User: The target is the HTH luxR-type domain of the transcriptional repressor ThaA from Burkholderia thailandensis, and the binder is an antibody Fv. HC and LC are its heavy and light chains, each numbered sequentially.

Target sequence: IPGEIARVSLVERQILLWTAEGKTVSEISSILQMSVRNINFHIQNVVGKLGATNKTHAAVKATLVG

Starting binder, HC and LC: VH: EVQLLESGGGLVQPGGSLRLSCAASGFKLSDYVMNWVRQAPGKGLEWVSSIDDDGDSTYYADSVKGRFTISRDNSKNTLYLQMNSLRAEDTAVYYCAGDNFPLSKQVWGQGTTVTVSS VL: DIQMTQSPSSLSASVGDRVTITCRSSQRISNDLNWYQQKPGKAPKLLIFVYDKLQSGVPSRFRGSGSETDFTLTISGLQPEDSATYYCQQDYNSGATFGGGTKVEIK

Co-folded model of the target and the binder:
Amino acid sequence: IPGEIARVSLVERQILLWTAEGKTVSEISSILQMSVRNINFHIQNVVGKLGATNKTHAAVKATLVG
Amino acid sequence: EVQLLESGGGLVQPGGSLRLSCAASGFKLSDYVMNWVRQAPGKGLEWVSSIDDDGDSTYYADSVKGRFTISRDNSKNTLYLQMNSLRAEDTAVYYCAGDNFPLSKQVWGQGTTVTVSS
Amino acid sequence: DIQMTQSPSSLSASVGDRVTITCRSSQRISNDLNWYQQKPGKAPKLLIFVYDKLQSGVPSRFRGSGSETDFTLTISGLQPEDSATYYCQQDYNSGATFGGGTKVEIK
Repeated sequence: IPGEIARVSLVERQILLWTAEGKTVSEISSILQMSVRNINFHIQNVVGKLGATNKTHAAVKATLVG
Repeated sequence: EVQLLESGGGLVQPGGSLRLSCAASGFKLSDYVMNWVRQAPGKGLEWVSSIDDDGDSTYYADSVKGRFTISRDNSKNTLYLQMNSLRAEDTAVYYCAGDNFPLSKQVWGQGTTVTVSS
Repeated sequence: DIQMTQSPSSLSASVGDRVTITCRSSQRISNDLNWYQQKPGKAPKLLIFVYDKLQSGVPSRFRGSGSETDFTLTISGLQPEDSATYYCQQDYNSGATFGGGTKVEIK
């Protein structure tokens, strides 16, 4: 998945990093100052890019590759 | 078929109370962030209250804070709005609406009418 | 609460016209602006979210644009079924607020 990590946007990386830190979408919304709807749109995109089943799986995949 | 059905509306005097219910069918309410949105006769939409999908966080419009309480019972698949200290300006059709953000799905009920009048 | 100012309050246009509705927020909302369509006697329907993203099943003649505090809904090639009232809504922070609405009528 290394090539797929290169396609992950900066916002998507931030969302995945905070997910790996155990933050909820609501908490990430406050941290990034973005609506829950906006964050979930980005989650859908990054989950698709990484071939994951959900945001936690995407975060694990991203963590294992760096 | 997914549906939301509001009930509990009616005629009430100023200062009175009503409890609205919103029954969900065809989906799990626990997967949705739920909202109440109202519309006074001939007027625009007004967001009233929200409750997140884990039931811990609730949010209220300034116009209703301290008077209205949103809640849900996931075992009954039902959303509630307890309305106290009702005023004439609370007269409206009340809609319940739900967002499943991970799936980009939104569902609306048909509305229930609340009339606050002497 | 964040105030949303929508204009015009109403407009009348012909089938095929290009219609523009504007929405201004009282503060920056990080592009977290949605557009809804409501027909008489019906619940609202989400058209556009995060200012320019089209909800599934919504015709491509609907288009959102803007940034920061100023947002626009454009309908290109107005159809008879587009006769409705349109609302903007911010969902940026812990609340949500709607604009006052724009009634679109077909001549």

None of these antibodies has been made or assayed; every structure and every effect on binding discussed here is a computed prediction.

The first variant has tyrosine in place of Val33 in CDR-H1 and threonine in place of Phe101 in CDR-H3, both in HC. Val33 has no steady target contact. Phe101 packs against target Val36, Arg37 and Asn40, and its backbone hydrogen-bonds to Gln44. What happens?

Expert: The modelled interface deteriorates sharply, so the starting design remains the template. The prediction settles on no credible docking, which leaves no new contacts to read. Threonine is smaller than phenylalanine and has no aromatic ring, so lost packing is a plausible cause, but the two mutations are not separated.

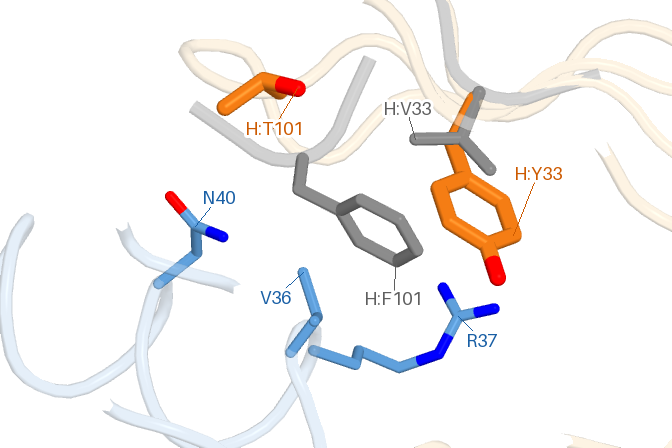
Threonine in place of HC Phe101 and tyrosine in place of HC Val33, laid onto the earlier pose near target Val36, Arg37 and Asn40; old side chains are gray, new ones orange and target residues blue. These views use one predicted model apiece and draw its polar contacts as dashes; some don't hold up in repeat predictions, and the text doesn't count them.

User: Next, two LC mutations: leucine in place of Asp32 in CDR-L1 and methionine in place of Lys53 in CDR-L2. Asp32 hydrogen-bonds to the backbone and side chain of target Ser35 and to Asn38, while Lys53 packs on Phe41.

Expert: Again the modelled interface deteriorates by a large margin, and the template is unchanged. No trustworthy pose emerges. Leucine's side chain cannot hydrogen-bond, so it probably cannot replace what Asp32 does at Ser35 and Asn38. The share due to Met53 is unknown.

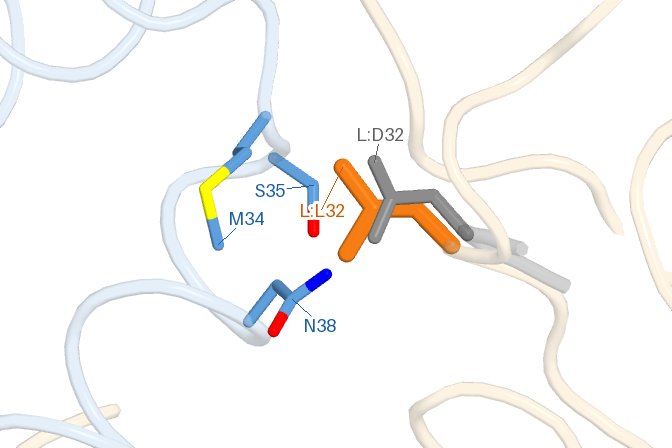
Leucine in place of LC Asp32, laid onto the earlier pose beside target Met34, Ser35 and Asn38.

User: What about a variant with tyrosine in place of HC Phe101, histidine in place of LC Asp32 and methionine in place of LC Lys53? The old residues touch the same target groups as before: Val36, Arg37, Asn40 and Gln44 for Phe101, Ser35 and Asn38 for Asp32, Phe41 for Lys53.

Expert: It falls far below the template, which stays in place, and the binding mode is lost in the model. Tyrosine keeps an aromatic ring but adds a polar hydroxyl, and histidine lacks aspartate's negative charge. Either could matter; the combination does not say which.

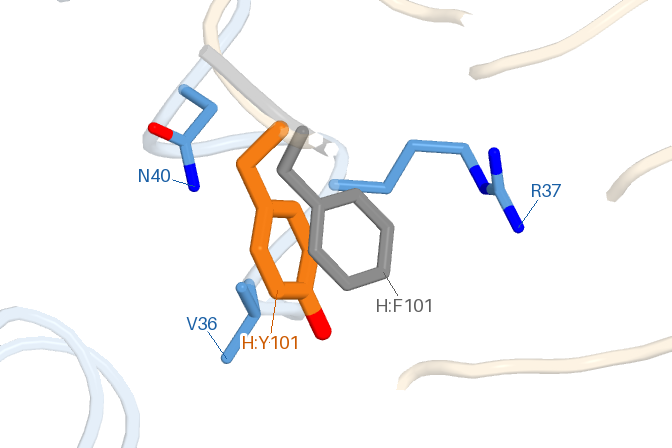
Tyrosine in place of HC Phe101, laid onto the earlier pose near target Val36, Arg37 and Asn40.

User: Now tryptophan in place of HC Phe101, phenylalanine in place of LC Ser30 and methionine in place of LC Asp91. Ser30, in CDR-L1, hydrogen-bonds to the backbone of target Gln33. Asp91, in CDR-L3, forms a salt bridge with Arg37.

Expert: A large deterioration is predicted, and the template carries on unaltered. The variant has no dependable placement on the target. Methionine is uncharged and cannot form a salt bridge with Arg37, which is one likely cost; the bulkier Trp101 may be another.

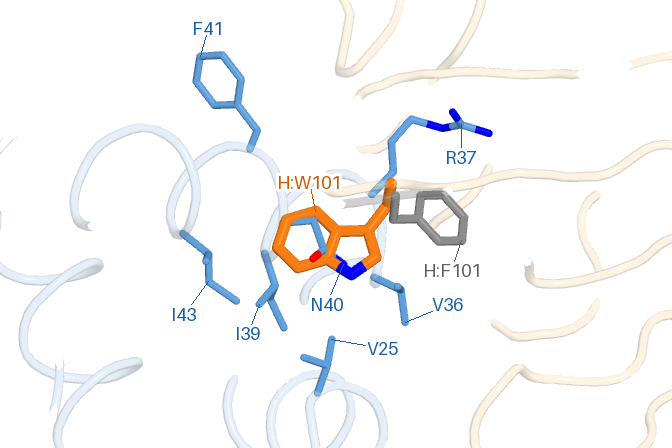
Tryptophan in place of HC Phe101, laid onto the earlier pose with target Val25, Val36, Arg37, Ile39, Asn40, Phe41 and Ile43.

User: Consider lysine in place of HC Asp99, serine in place of LC Asp32 and phenylalanine in place of LC Lys53. Asp99, in CDR-H3, forms a salt bridge with target Arg37; Asp32 and Lys53 make the contacts already described.

Expert: The modelled interface deteriorates heavily, with no reliable arrangement left to inspect, so the template does not move. Lysine puts a positive charge where Asp99 faced the positive Arg37, and repulsion is a reasonable inference. Ser32 and Phe53 may contribute too.

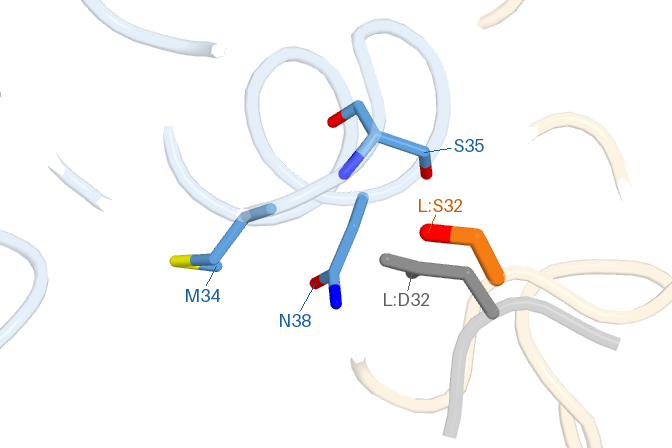
Serine in place of LC Asp32, laid onto the earlier pose beside target Met34, Ser35 and Asn38.

User: The next variant has tyrosine in place of HC Val33 and glutamate in place of HC Asp53, in CDR-H2. Neither old residue has a steady contact with the target.

Expert: Here the modelled interface improves, and this variant becomes the new template. Tyr33 now packs on target Val36, and nearby HC Asp52 gains a hydrogen bond to Ser26. Glu53 still has no steady contact. The larger, aromatic Tyr33 probably helps, though the two mutations came together. Its presence here also shows that Tyr33 need not be harmful, which shifts suspicion in the first variant towards Thr101.

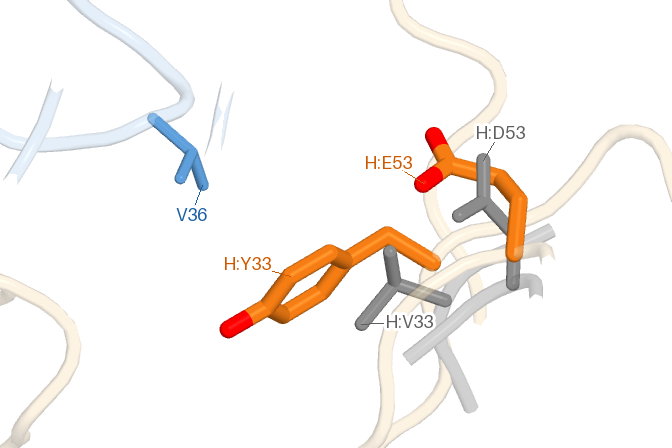
Tyrosine in place of HC Val33 and glutamate in place of HC Asp53, with target Val36.

User: On that template, take serine in place of HC Asp52, proline in place of HC Ser104 and glutamate in place of HC Gln106. Asp52 hydrogen-bonds to target Ser26, Ser104 hydrogen-bonds to Gln44, and Gln106 only grazes Arg37.

Expert: The modelled interface deteriorates greatly; the template is retained. Ser52 and Pro104 lose their hydrogen bonds. Glu106 gains a salt bridge with Arg37, and Glu53 takes up hydrogen bonds to Ser26, yet Phe101 leaves Val36 and Arg37 for Gln44, and LC Tyr92 leaves Gln33. Perhaps a third acid at Arg37, already paired with Asp99 and Asp91, disturbs more than it adds.

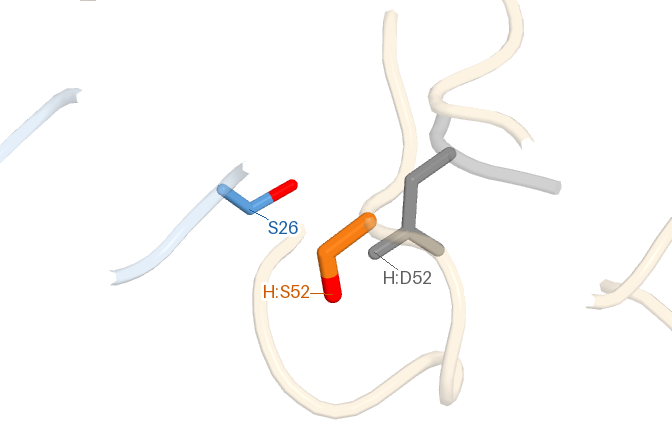
Serine in place of HC Asp52, with target Ser26.

User: Two LC mutations follow: threonine in place of Val50 in CDR-L2 and leucine in place of Asn93 in CDR-L3. Val50 packs on target Asn38. Asn93 lies lightly against Ser29, Ser30, Gln33, Met34 and Ser35.

Expert: Predicted binding is far weaker, and the template stands. Thr50 keeps its packing on Asn38, and Leu93 packs on Gln33. LC Ser30 also gains a hydrogen bond to the Gln33 backbone, but HC Tyr33, HC Asp52 and LC Tyr92 lose their contacts. Nonpolar Leu93 may suit this largely polar patch poorly.

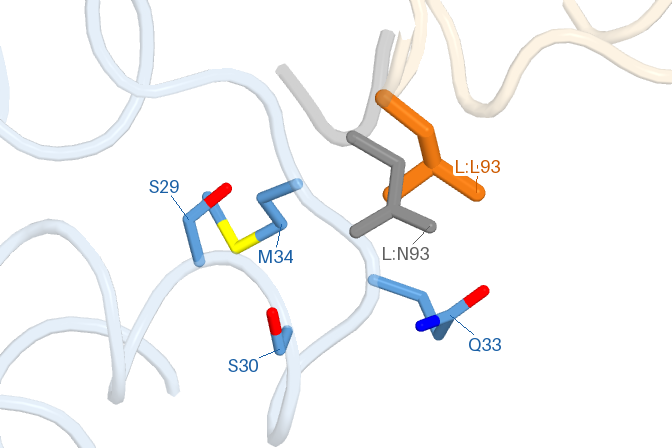
Leucine in place of LC Asn93, with target Ser29, Ser30, Gln33 and Met34.

User: How does threonine in place of LC Ser30 with leucine in place of LC Val50 fare? In the current template Ser30 has only light contact with target Gln33, Met34 and Asn38, and Val50 packs on Asn38.

Expert: The modelled interface deteriorates, less drastically than in the previous variant, and the template is kept. Thr30 retains just a faint touch on Asn38, while Leu50 packs on both Asn38 and Phe41. More packing accompanies a poorer prediction, and the contacts do not explain why.

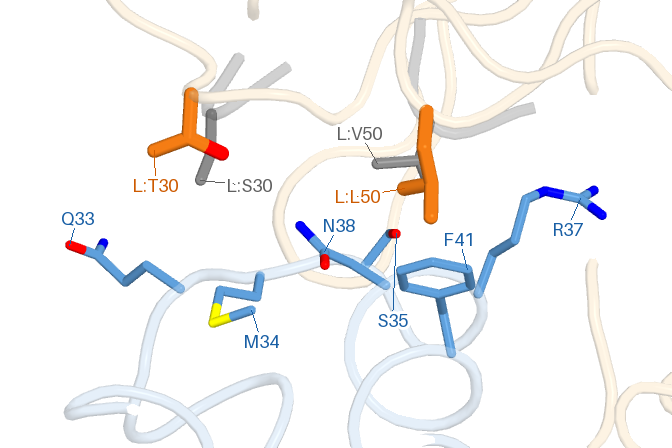
Leucine in place of LC Val50 and threonine in place of LC Ser30, with target Gln33, Met34, Ser35, Arg37, Asn38 and Phe41.

User: Back in CDR-H3, isoleucine replaces HC Leu103 and proline replaces HC Ser104. Leu103 just brushes target Gln44; Ser104 hydrogen-bonds to it.

Expert: The modelled interface is essentially unchanged, and the template is not replaced. Neither new residue has a steady target contact. The Ser104 hydrogen bond therefore looks dispensable, unless Ile103 offsets its loss. It also makes Pro104 a less likely culprit in the earlier variant that carried it.

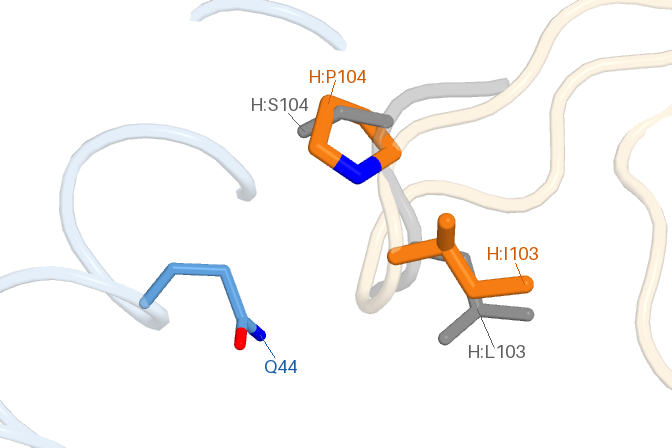
Proline in place of HC Ser104 and isoleucine in place of HC Leu103, with target Gln44.

User: What if arginine takes the place of HC Gln106 and glutamate that of LC Asn93? Gln106 has slight contact with target Arg37, and Asn93 rests lightly on the stretch from Ser29 to Ser35.

Expert: A severe deterioration is predicted, without a believable bound pose, so the template persists. Arg106 would bring a second positive charge towards Arg37, and repulsion is a fair guess. Glu93 adds a charge of its own, and its effect cannot be isolated.

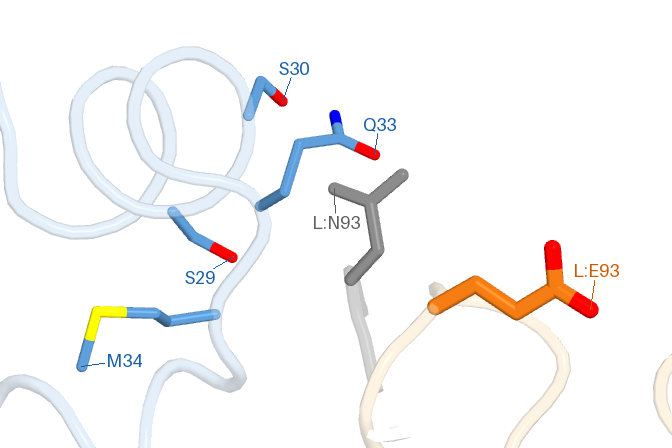
Glutamate in place of LC Asn93, laid onto the earlier pose with target Ser29, Ser30, Gln33 and Met34.

User: Next come serine in place of HC Asp52, histidine in place of LC Lys53 and lysine in place of LC Tyr92. Asp52 hydrogen-bonds to target Ser26, Lys53 packs on Phe41, and Tyr92, in CDR-L3, packs on Gln33.

Expert: The modelled interface holds about level, and the template is still the previous one. Ser52 loses its contact, but HC Ser57 and HC Tyr59 gain hydrogen bonds to Ser26. His53 still packs on Phe41, and Lys92 on Gln33. These replacement contacts probably explain the tolerance.

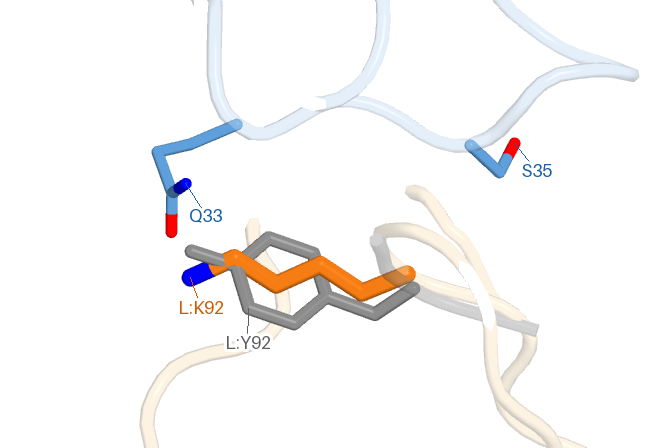
Lysine in place of LC Tyr92, with target Gln33 and Ser35.

User: Three LC mutations now: methionine in place of Asp32, threonine in place of Asp91 and asparagine in place of Ser94. Asp32 hydrogen-bonds to target Ser35 and Asn38, Asp91 forms a salt bridge with Arg37, and Ser94 has no steady contact.

Expert: The modelled interface deteriorates profoundly, and the template survives. The predicted complex loses its definition. Methionine and threonine are both uncharged, so the loss of two acids, one of them paired with Arg37, is the likeliest reason.

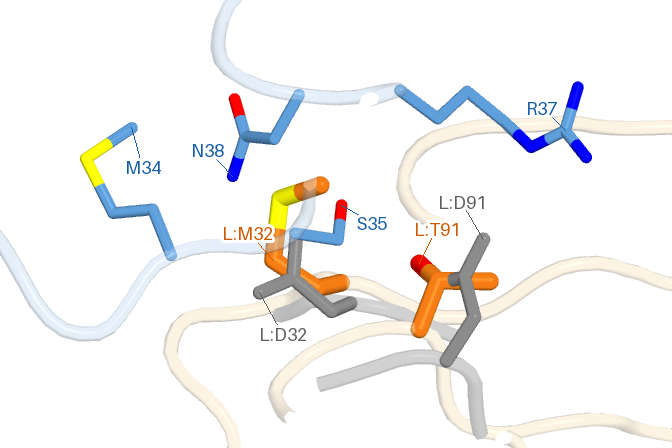
Methionine in place of LC Asp32 and threonine in place of LC Asp91, laid onto the earlier pose with target Met34, Ser35, Arg37 and Asn38.

User: In HC, tyrosine replaces Ser57 in CDR-H2, threonine replaces Pro102 and serine replaces Leu103. Ser57 barely meets target Ser26, Pro102 makes a backbone hydrogen bond to Gln44, and Leu103 only skims Gln44.

Expert: The modelled interface improves, and this variant takes over as the template. Tyr57 packs on Ser26 and Glu27 and hydrogen-bonds to Glu27. Thr102 keeps only a light touch on Gln44, and Ser103 has no steady contact. Tyr57, larger and able to hydrogen-bond, is the probable source of the gain, though the three mutations are not separated.

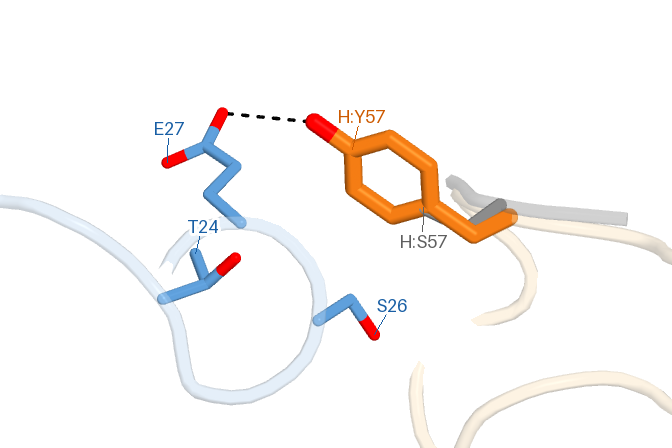
Tyrosine in place of HC Ser57, with target Thr24, Ser26 and Glu27.

User: From there, alanine replaces HC Tyr57, valine replaces HC Phe101 and glutamate replaces HC Gln106. Tyr57 packs on target Ser26 and Glu27 and hydrogen-bonds to Glu27, Phe101 packs on Val36, Arg37 and Asn40, and Gln106 grazes Arg37.

Expert: The modelled interface deteriorates by a wide margin, leaving the template as it was. Ala57 has no steady contact, and Val101 swaps its packing for a backbone hydrogen bond to Asn40. Glu106 gains a salt bridge with Arg37, Glu53 a hydrogen bond to Ser26, Ser103 a backbone hydrogen bond to Asn40, and LC Asn34 packing on Arg37, while Asp52 lets go of Ser26. The smaller side chains at 57 and 101 probably cost more packing than these gains repay.

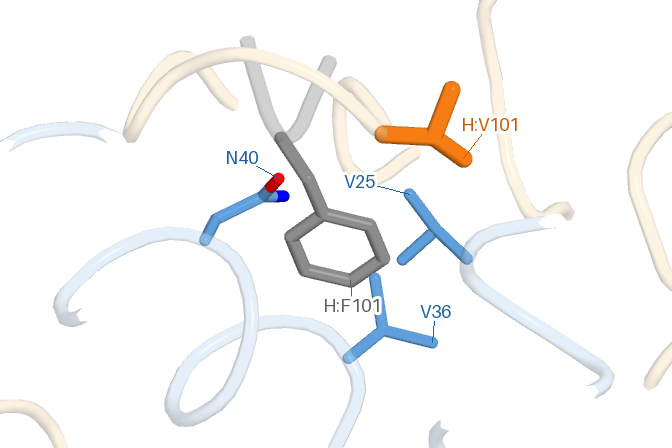
Valine in place of HC Phe101, with the old binder laid onto the new pose near target Val25, Val36 and Asn40.

User: And serine in place of HC Gln106 with tyrosine in place of LC Phe49? Gln106 lightly touches target Arg37; Phe49, a framework residue, packs on Arg37 and Phe41.

Expert: The modelled interface deteriorates markedly, and the template is unchanged. Ser106 has no steady contact, and Tyr49 packs on Arg37 but no longer on Phe41. Tyrosine's added polar hydroxyl may be unwelcome beside nonpolar Phe41, although Ser106 could share the blame.

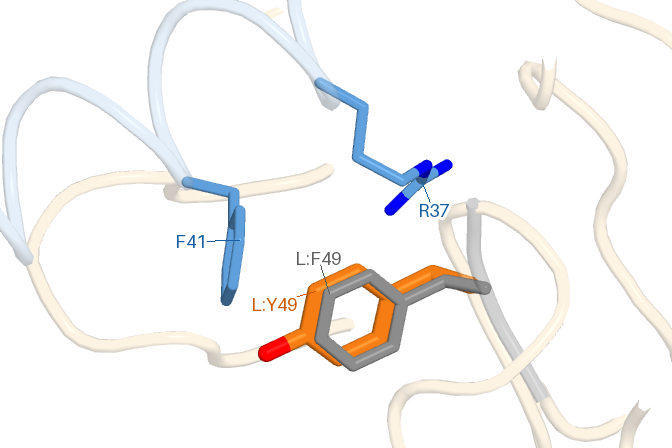
Tyrosine in place of LC Phe49, with target Arg37 and Phe41.

User: Which design is best overall, then?

Expert: The template that gained Tyr57, Thr102 and Ser103 on top of Tyr33 and Glu53, all in HC. Its modelled interface is much improved over the starting design.

Final binder, HC and LC: VH: EVQLLESGGGLVQPGGSLRLSCAASGFKLSDYYMNWVRQAPGKGLEWVSSIDEDGDYTYYADSVKGRFTISRDNSKNTLYLQMNSLRAEDTAVYYCAGDNFTSSKQVWGQGTTVTVSS VL: DIQMTQSPSSLSASVGDRVTITCRSSQRISNDLNWYQQKPGKAPKLLIFVYDKLQSGVPSRFRGSGSETDFTLTISGLQPEDSATYYCQQDYNSGATFGGGTKVEIK

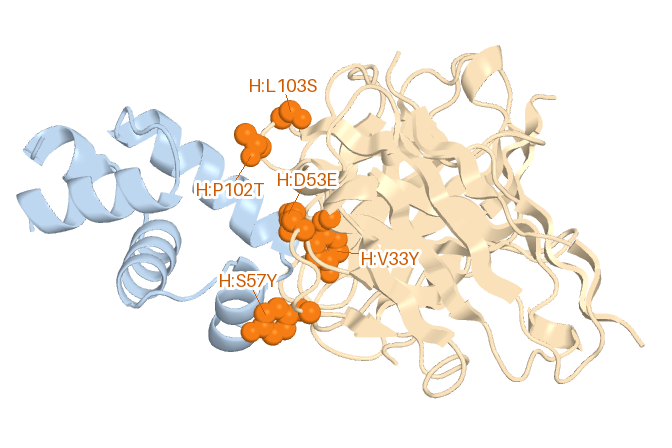
The whole final complex, with the target pale blue, the binder pale orange and the side chains that differ from the start shown as orange spheres.

User: What does this target want from a binder?

Expert: The predictions favor acids around target Arg37: HC Asp99 and LC Asp91 both pair with it, and every variant that removes either one fares much worse. They also favor LC Asp32 at Ser35 and Asn38, where leucine, histidine, serine and methionine all appear in poor variants. HC Phe101 should stay phenylalanine to pack on Val36, Arg37 and Asn40; threonine, tyrosine, tryptophan and valine each accompany a large loss. All these losses come from combined mutations, so the blame is shared.

Tyrosines at HC 33 and 57 suit Val36 and the Ser26 and Glu27 patch, respectively, though each arrived with other mutations. LC Phe49 is best kept against Phe41, and LC Asn93, which hydrogen-bonds to Gln33 in the final model, is best left alone. HC Gln106 touches little, yet glutamate, arginine and serine there all coincide with large losses, so a new salt bridge to Arg37 is no guarantee of improvement. LC Val50 also looks best unchanged, on weaker evidence.

There is more freedom at HC 103 and 104, and perhaps at HC 52 and LC 53 and 92, where one combined variant holds level. Above all, avoid positive charge facing Arg37 and the loss of the acids that meet it.